# Fitting a minibinder to a basic surface on an EVE domain

Lysines and arginines line this site on an EVE domain-containing protein from an Actinomycetes bacterium, interspersed with nonpolar side chains and exposed backbone. A binder has to complement the positive charge while covering those nonpolar patches and satisfying any polar groups it buries. All structures and outcomes here are model predictions, with no experimental test behind them.

Target sequence: MASRSKTAPQRRRLKTQMPKATTWVLTSSPDNHTATRETGFTVIGLKERNRKRAERIEPGDRIVLYLTKEMTFGGSITVTGEMYEDRKKIWPGKPGNPDPYPWRFPTEPEVEIDPESHVPAEKLKDKMQHILKWPVDHWKLAFQGQIREVSDADAKLLLKELRAASRG

Starting binder: MTVEEYGEAALEGIEALLELLEKNSDDPELAGARKKLAKVAVRLIAIFAADDDEYYVEEEDLNQ

Modelled complex:
């Protein structure tokens, strides 16, 4: 309580309290990405075991979409509401399997990219801080697993490439 | 915990160690440790996450 014995009147730090959106990279199979695209990029879902990370996602956050197998970025979306639980089937899997993504977020498109113009992640492997922490021979590990946060510097690099690819 | 949950926790630990070791990459012994940890990560994915849509390793990755 009294721990703020500071201090300067008018703390200038109040002038830096602009809202800060977090940028996440979401990994999906190409089939799941297609299903998300078919909704109009209006929803994403996270697996049951990713609940702790899901709880950190907030409205206003950006999600950059990474596709496995292609090893590409397929666009970006903005989170528009709070997490909700829903198990309605949206994402494919084996026929008859229930939908495995209960932690859902409403979203809207930010940068849309035609499938043939998805951005190869290899283009950024020597530039993104998130990729550079991995040994060069194993850089693909950077996008294994469903979701992770990336730095603002990485977000800028991603958005520059995504916007260049989206001229359509 | 399931095998998948233990595997994912191990991968998170490996990622944290790789980030720490990257900050000390001038040391050749630490560079060797980073490479070994990455190889372990690839094999863990092949064992626990072969059927997960958010993981994908090729046979080429296993042979590095």
């Amino acid at each position: 309580m009294a721990s703020r014995s500071k201090t300067a009147p008018q703390r200038r730090r109040l002038k830096t309290q602009m809202p800060k959106a977090t940028t996440w990279v979401l990994t999906s199979s190409p089939d799941n990405h297609t299903a998300t695209r078919e909704t109009g990029f209006t929803v994403i879902g996270l697996k049951e075991r990713n609940r702790k990370r899901a709880e950190r996602i907030e409205p206003g956050d950006r999600i950059v979409l990474y596709l496995t197998k292609e090893m590409t970025f397929g666009g970006s979306i903005t989170v528009t509401g709070e997490m909700y639980e829903d198990r309605k089937k949206i994402w494919p899997g084996k026929p008859g399997n229930p939908d495995p993504y209960p932690w859902r977020f409403p979203t809207e498109p930010e940068v849309e990219i035609d499938p043939e113009s998805h951005v190869p992640a290899e283009k950024l492997k020597d530039k993104m801080q998130h990729i550079l922490k991995w040994p060069v021979d194993h850089w693909k590990l950077a996008f294994q697993g469903q979701i992770r946060e990336v730095s603002d510097a990485d977000a800028k690099l991603l958005l520059k490439e995504l916007r260049a690819a989206s001229r359509g | 915990m399931t095998v998948e949950e233990y595997g994912e926790a191990a991968l998170e630990g490996i990622e944290a160690l790789l980030e720490l070791l990257e900050k000390n990459s001038d040391d050749p012994e630490l560079a060797g440790a980073r490479k070994k940890l990455a190889k372990v990560a690839v094999r863990l994915i092949a064992i626990f996450a072969a059927d997960d849509d958010e993981y994908y390793v090729e046979e080429e990755d296993l042979n590095q």

Each trial is compared with the parent, the best design up to that point. Mutations always refer to the binder.

## The binder's loop and helices

Trial 1 combines Y55A+Q64Y and is computed to be unfavorable. In the loop after helix 2, Y55 lies against target Q144 and G145, whereas alanine only grazes Q144. Its neighbor E54 also loses a backbone hydrogen bond to target G145. At the C-terminus, tyrosine gives up the contacts of Q64 with target D137 and H138. Either mutation could be responsible.

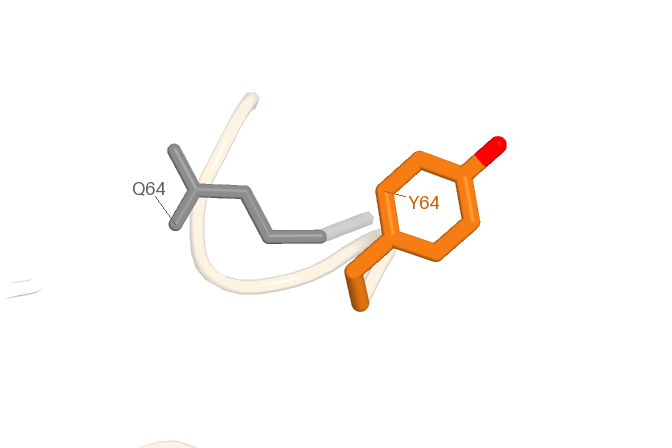
Q64Y, with the old binder overlaid on the new pose and the old side chain gray, the new one orange, and no target residue (blue in later views) near enough to draw. Here and below, any dashes link polar atoms that lie close in one sampled model; the text follows the consensus of the predictions, so the two can differ.

With E19D+Y55V, trial 2 is far less likely to bind, by the model. On helix 1, the shorter D19 still touches target K133 but loses the salt bridge. Valine hardly reaches target Q144 and G145, and binder E54 again loses its backbone bond, suggesting a disturbed loop.

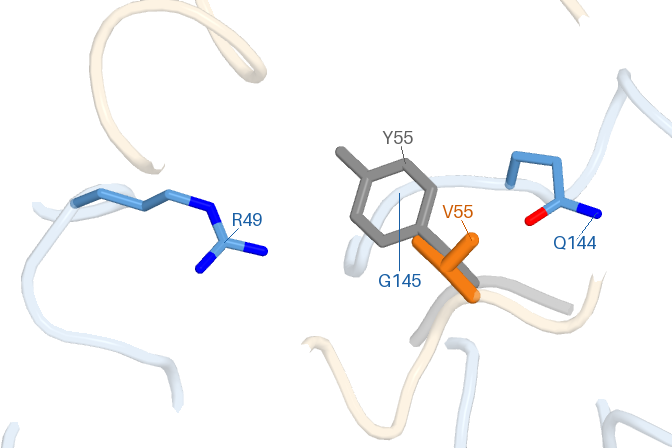
Y55V beside target R49, Q144 and G145.

Trial 3, E19D+R34D, is expected to leave affinity about the same. This time D19 keeps the salt bridge to target K133. On helix 2, D34 retains contact with target P135 but cannot replace the arginine's hydrogen bond to the K133 backbone. That bond appears dispensable here, and the tolerance of D19 casts suspicion on valine in trial 2.

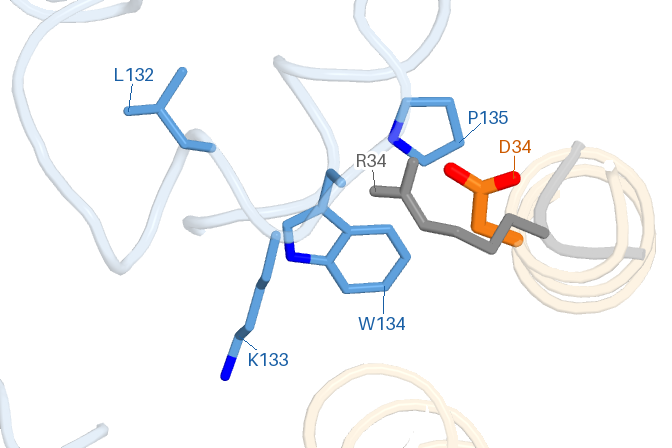
R34D with target L132, K133, W134 and P135.

In trial 4, E22Q alone is computed to be favorable. On helix 1, E22 rests against target K133 without a salt bridge, while Q22 hydrogen-bonds to the backbone of target L132. An amide can donate to a backbone carbonyl and a carboxylate cannot, which plausibly explains the gain despite lost contacts elsewhere, including the bridge from binder D61 to target K140. This design becomes the parent.

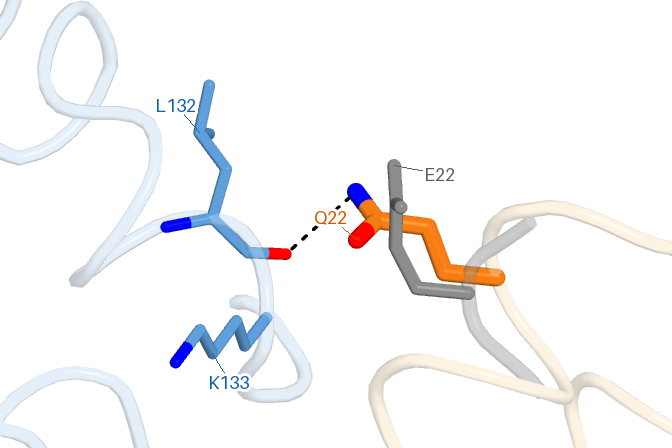
E22Q next to target L132 and K133.

## Acidic positions and backbone contacts

E15D+D51E, in trial 5, is expected to reduce affinity. On helix 1, D15 keeps the salt bridge to target K133 but loses the glutamate's packing against K133 and W134. In the loop, E51 likewise keeps a bridge to target K94 without the earlier packing. Charge pairing alone seems insufficient, although the two effects cannot be separated.

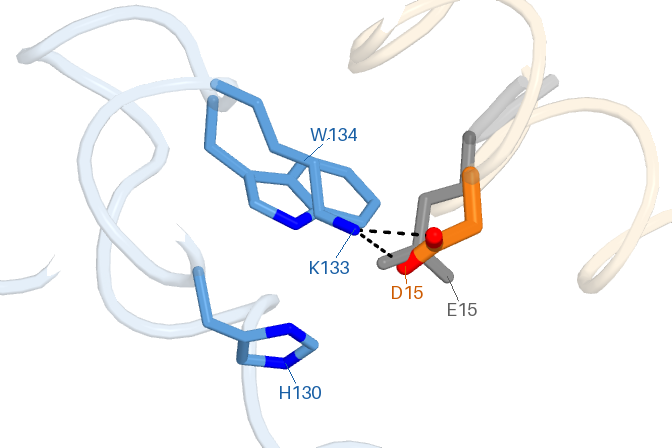
E15D near target H130, K133 and W134.

Trial 6 introduces E4D+Y55N, which is computed to be strongly unfavorable. Early in helix 1, either acid at position 4 only brushes target R49. N55 gains a hydrogen bond to the backbone of target G145 but gives up the ring's packing on Q144 and G145. That exchange is the likelier cause.

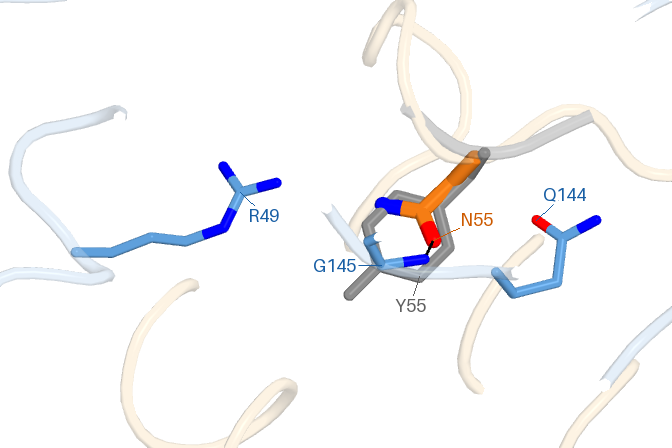
Y55N with target R49, Q144 and G145.

For trial 7, the loop mutations D53G+E54S are expected to reduce affinity sharply. D53 makes only glancing contacts, while G53 forms backbone hydrogen bonds with target S29 and T68. S54 keeps the backbone bond to target G145 but loses the glutamate's salt bridge to K47 and hydrogen bond to Y101. Serine is probably too short and lacks the necessary charge, though glycine may also loosen the loop.

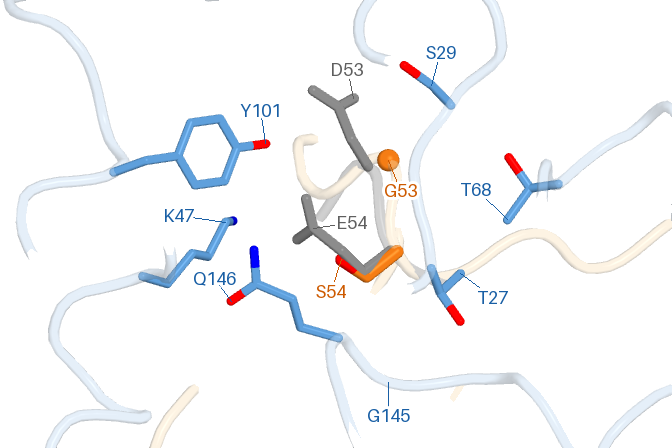
D53G+E54S among target T27, S29, K47, T68, Y101, G145 and Q146.

Trial 8 places R34H+K35R on helix 2 and is less likely to bind, by the model. H34 preserves the bond to the target K133 backbone and adds packing on W134 and P135, while position 35 stays peripheral. The cost may lie on helix 1, where E19 loses its salt bridge and Q22 its bond to target L132.

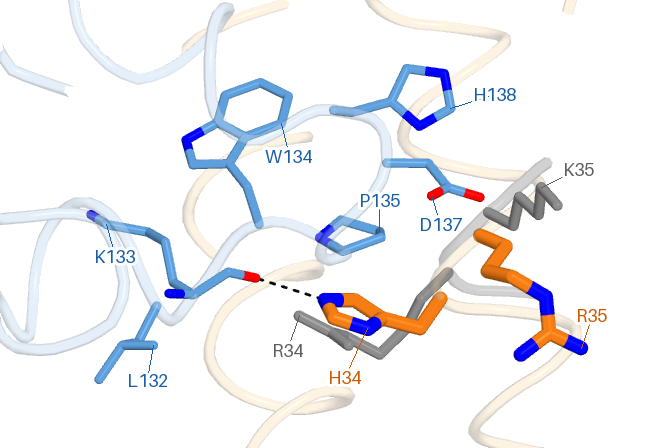
R34H+K35R alongside target L132, K133, W134, P135, D137 and H138.

## The loop along target Q144 and G145

The loop pair D51S+Y55W is computed to be unfavorable in trial 9. Tryptophan covers target Q144 and G145 as tyrosine does, but serine abandons the salt bridge from D51 to target K94. Binder E15 and E19 also lose their bridges to target K133. These losses could matter as much as the larger ring.

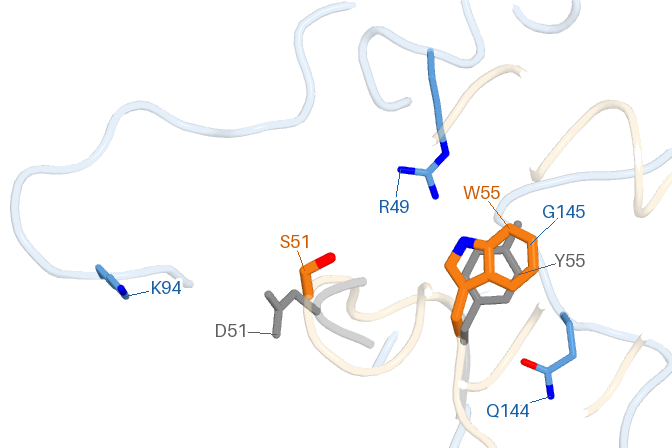
D51S+Y55W with target R49, K94, Q144 and G145.

Y55I on its own makes trial 10 much less likely to bind, by the model. Isoleucine still contacts target Q144 and G145, so the local contacts do not explain the drop. Farther away, binder E19 and Q22 lose their polar links. A branched side chain may seat the binder differently from a flat ring.

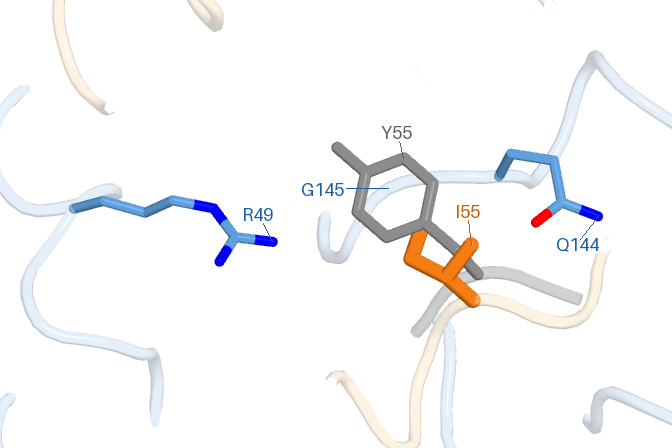
Y55I against target Q144 and G145, with R49 nearby.

Trial 11, E19D+D53V, is computed to be roughly neutral. D19 slips almost out of contact with target K133, while V53 packs against target S29, which the aspartate only skims. Neither acid seems essential, unless a gain offsets a loss.

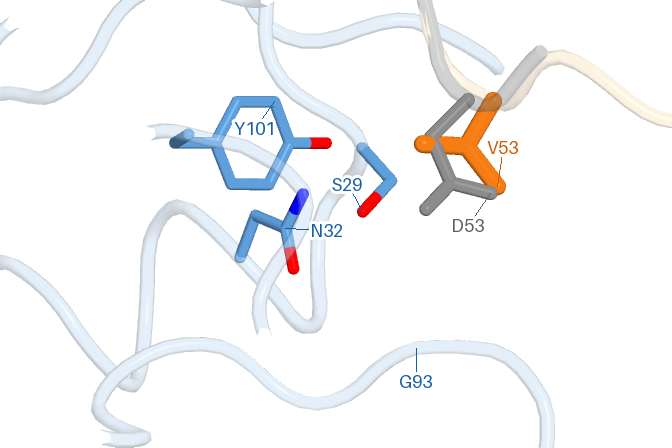
D53V near target S29, N32, G93 and Y101.

## Between the target's W134 patch and the loop

Little change in affinity is expected from E19D+A38S in trial 12. D19 touches target K133 without a salt bridge. On helix 2, S38 keeps the alanine's contacts with target P135 and H138 and adds a hydrogen bond to H138. A small polar residue apparently fits, with no net benefit in this pairing.

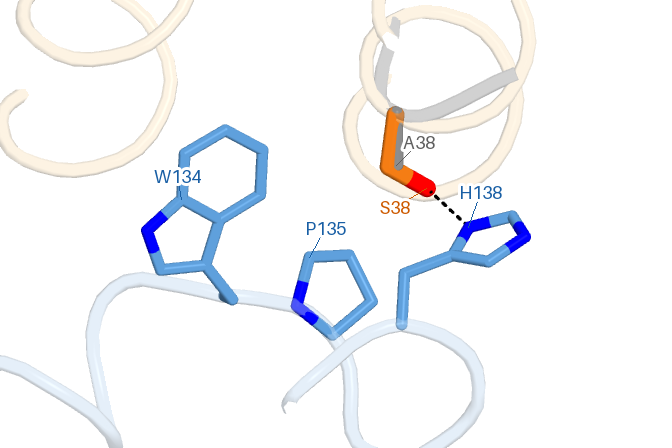
A38S beside target W134, P135 and H138.

In trial 13, the loop mutation Y56D is about as likely to bind as the parent, by the model. Aspartate retains the contacts with target T68 and K69 and the backbone hydrogen bond to Q144, and it adds a bond to the K69 backbone. The ring at this position therefore seems replaceable.

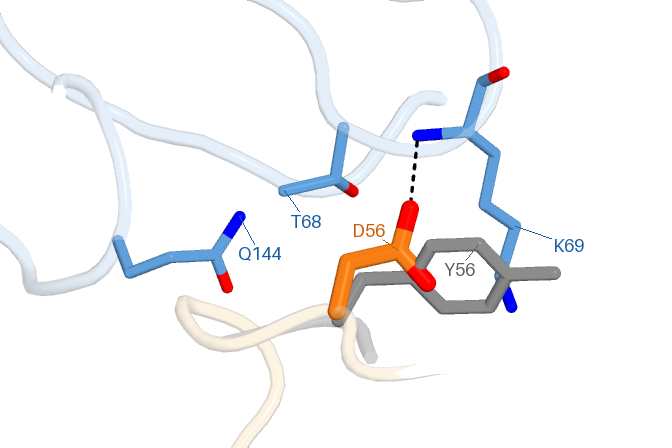
Y56D with target T68, K69 and Q144.

Trial 14 pairs E15D+Y55F and is expected to reduce affinity. F55 preserves the packing on target Q144 and G145. D15 holds on to target K133 but leaves W134, as in trial 5. That repeated loss suggests glutamate's extra length matters, though the missing tyrosine hydroxyl may also contribute.

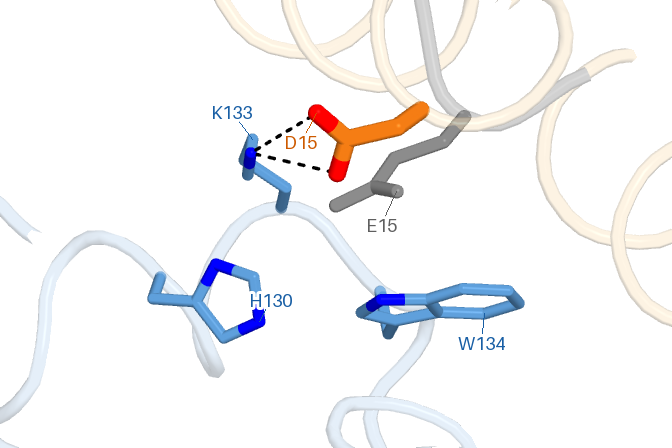
E15D with target H130, K133 and W134.

L18M+D53P, in trial 15, is expected to enhance affinity. On helix 1, methionine contacts target W134 and P135 just as leucine does, and binder I14 now joins in against W134. P53, like the aspartate, only skims the target around S29. Flexible methionine may fit the tryptophan better, and proline may stiffen the loop, but neither is tried alone. Both are carried forward in the new parent.

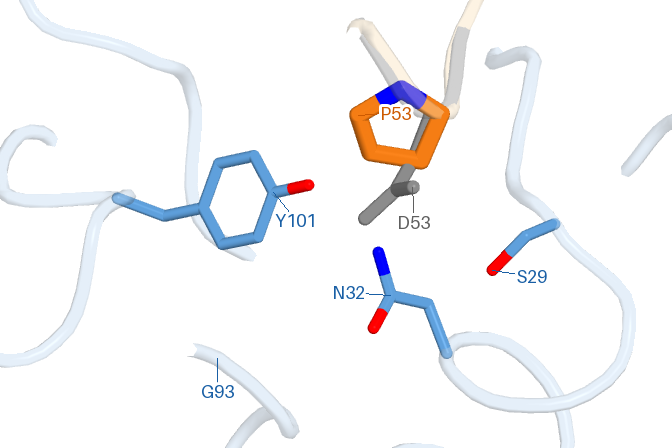
D53P near target S29, N32, G93 and Y101.

Trial 16 makes the single mutation Y55K, computed to be highly unfavorable. Lysine scarcely touches target T68 and Q144, losing the tyrosine's packing. Binder D52 loses its salt bridge to target R49, and E54 its backbone bond to G145. A flexible cation probably supports the loop poorly on this basic surface.

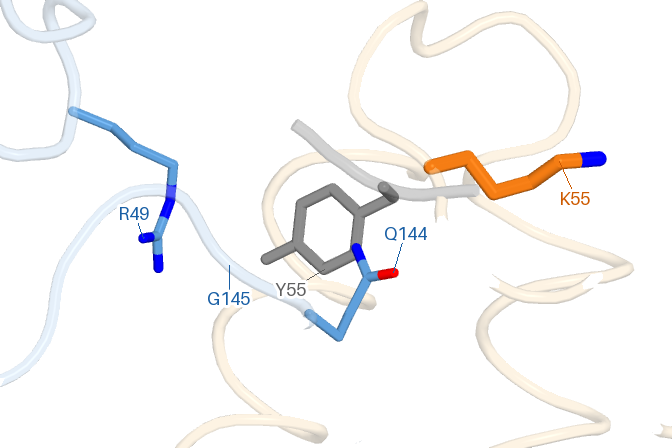
Y55K with target R49, Q144 and G145.

## What the target asks of a binder

The best design comes from trial 15 and carries L18M+E22Q+D53P. By the model, it is far more likely to bind than the starting design, and its interface is predicted with confidence.

Final binder: MTVEEYGEAALEGIEALMELLQKNSDDPELAGARKKLAKVAVRLIAIFAADDPEYYVEEEDLNQ

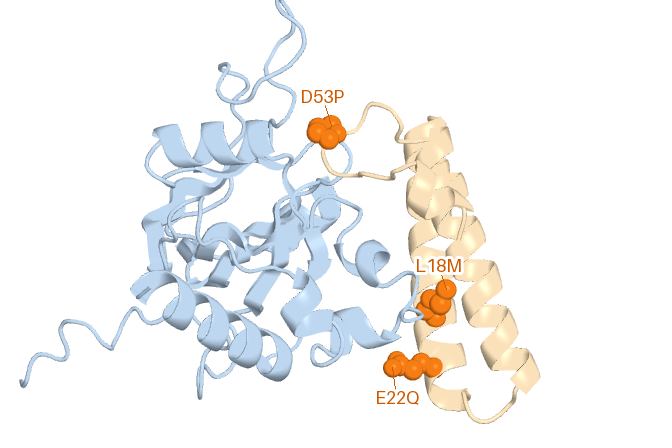
The final complex, with the target pale blue, the binder pale orange and the side chains changed from the start shown as orange spheres.

In the binder's loop, the predictions favor tyrosine at 55, lying against target Q144 and G145, and glutamate at 54, reaching target K47 and Y101. Every design that replaces Y55 fares worse. Isoleucine and lysine are each strongly unfavorable alone, while the other substitutions come with a second mutation. Acids at 51 and 52 complement target K94, K47 and R49. Position 53 accommodates proline or valine, and 56 accepts aspartate.

On the helices, the predictions favor a hydrogen-bond donor at 22 for the target L132 backbone, glutamate at 15 to span K133 and W134, and nonpolar side chains at 14 and 18 against W134. Binder A41 and V42 cover target L141, I45 meets Q144, and E8 and E12 pair with R49 and R53, though none of these binder positions is varied. Positions 19, 34 and 38 tolerate some change.

The changes to avoid are replacing Y55, shortening E15 or E54, and trading established packing or charge pairs for an extra hydrogen bond.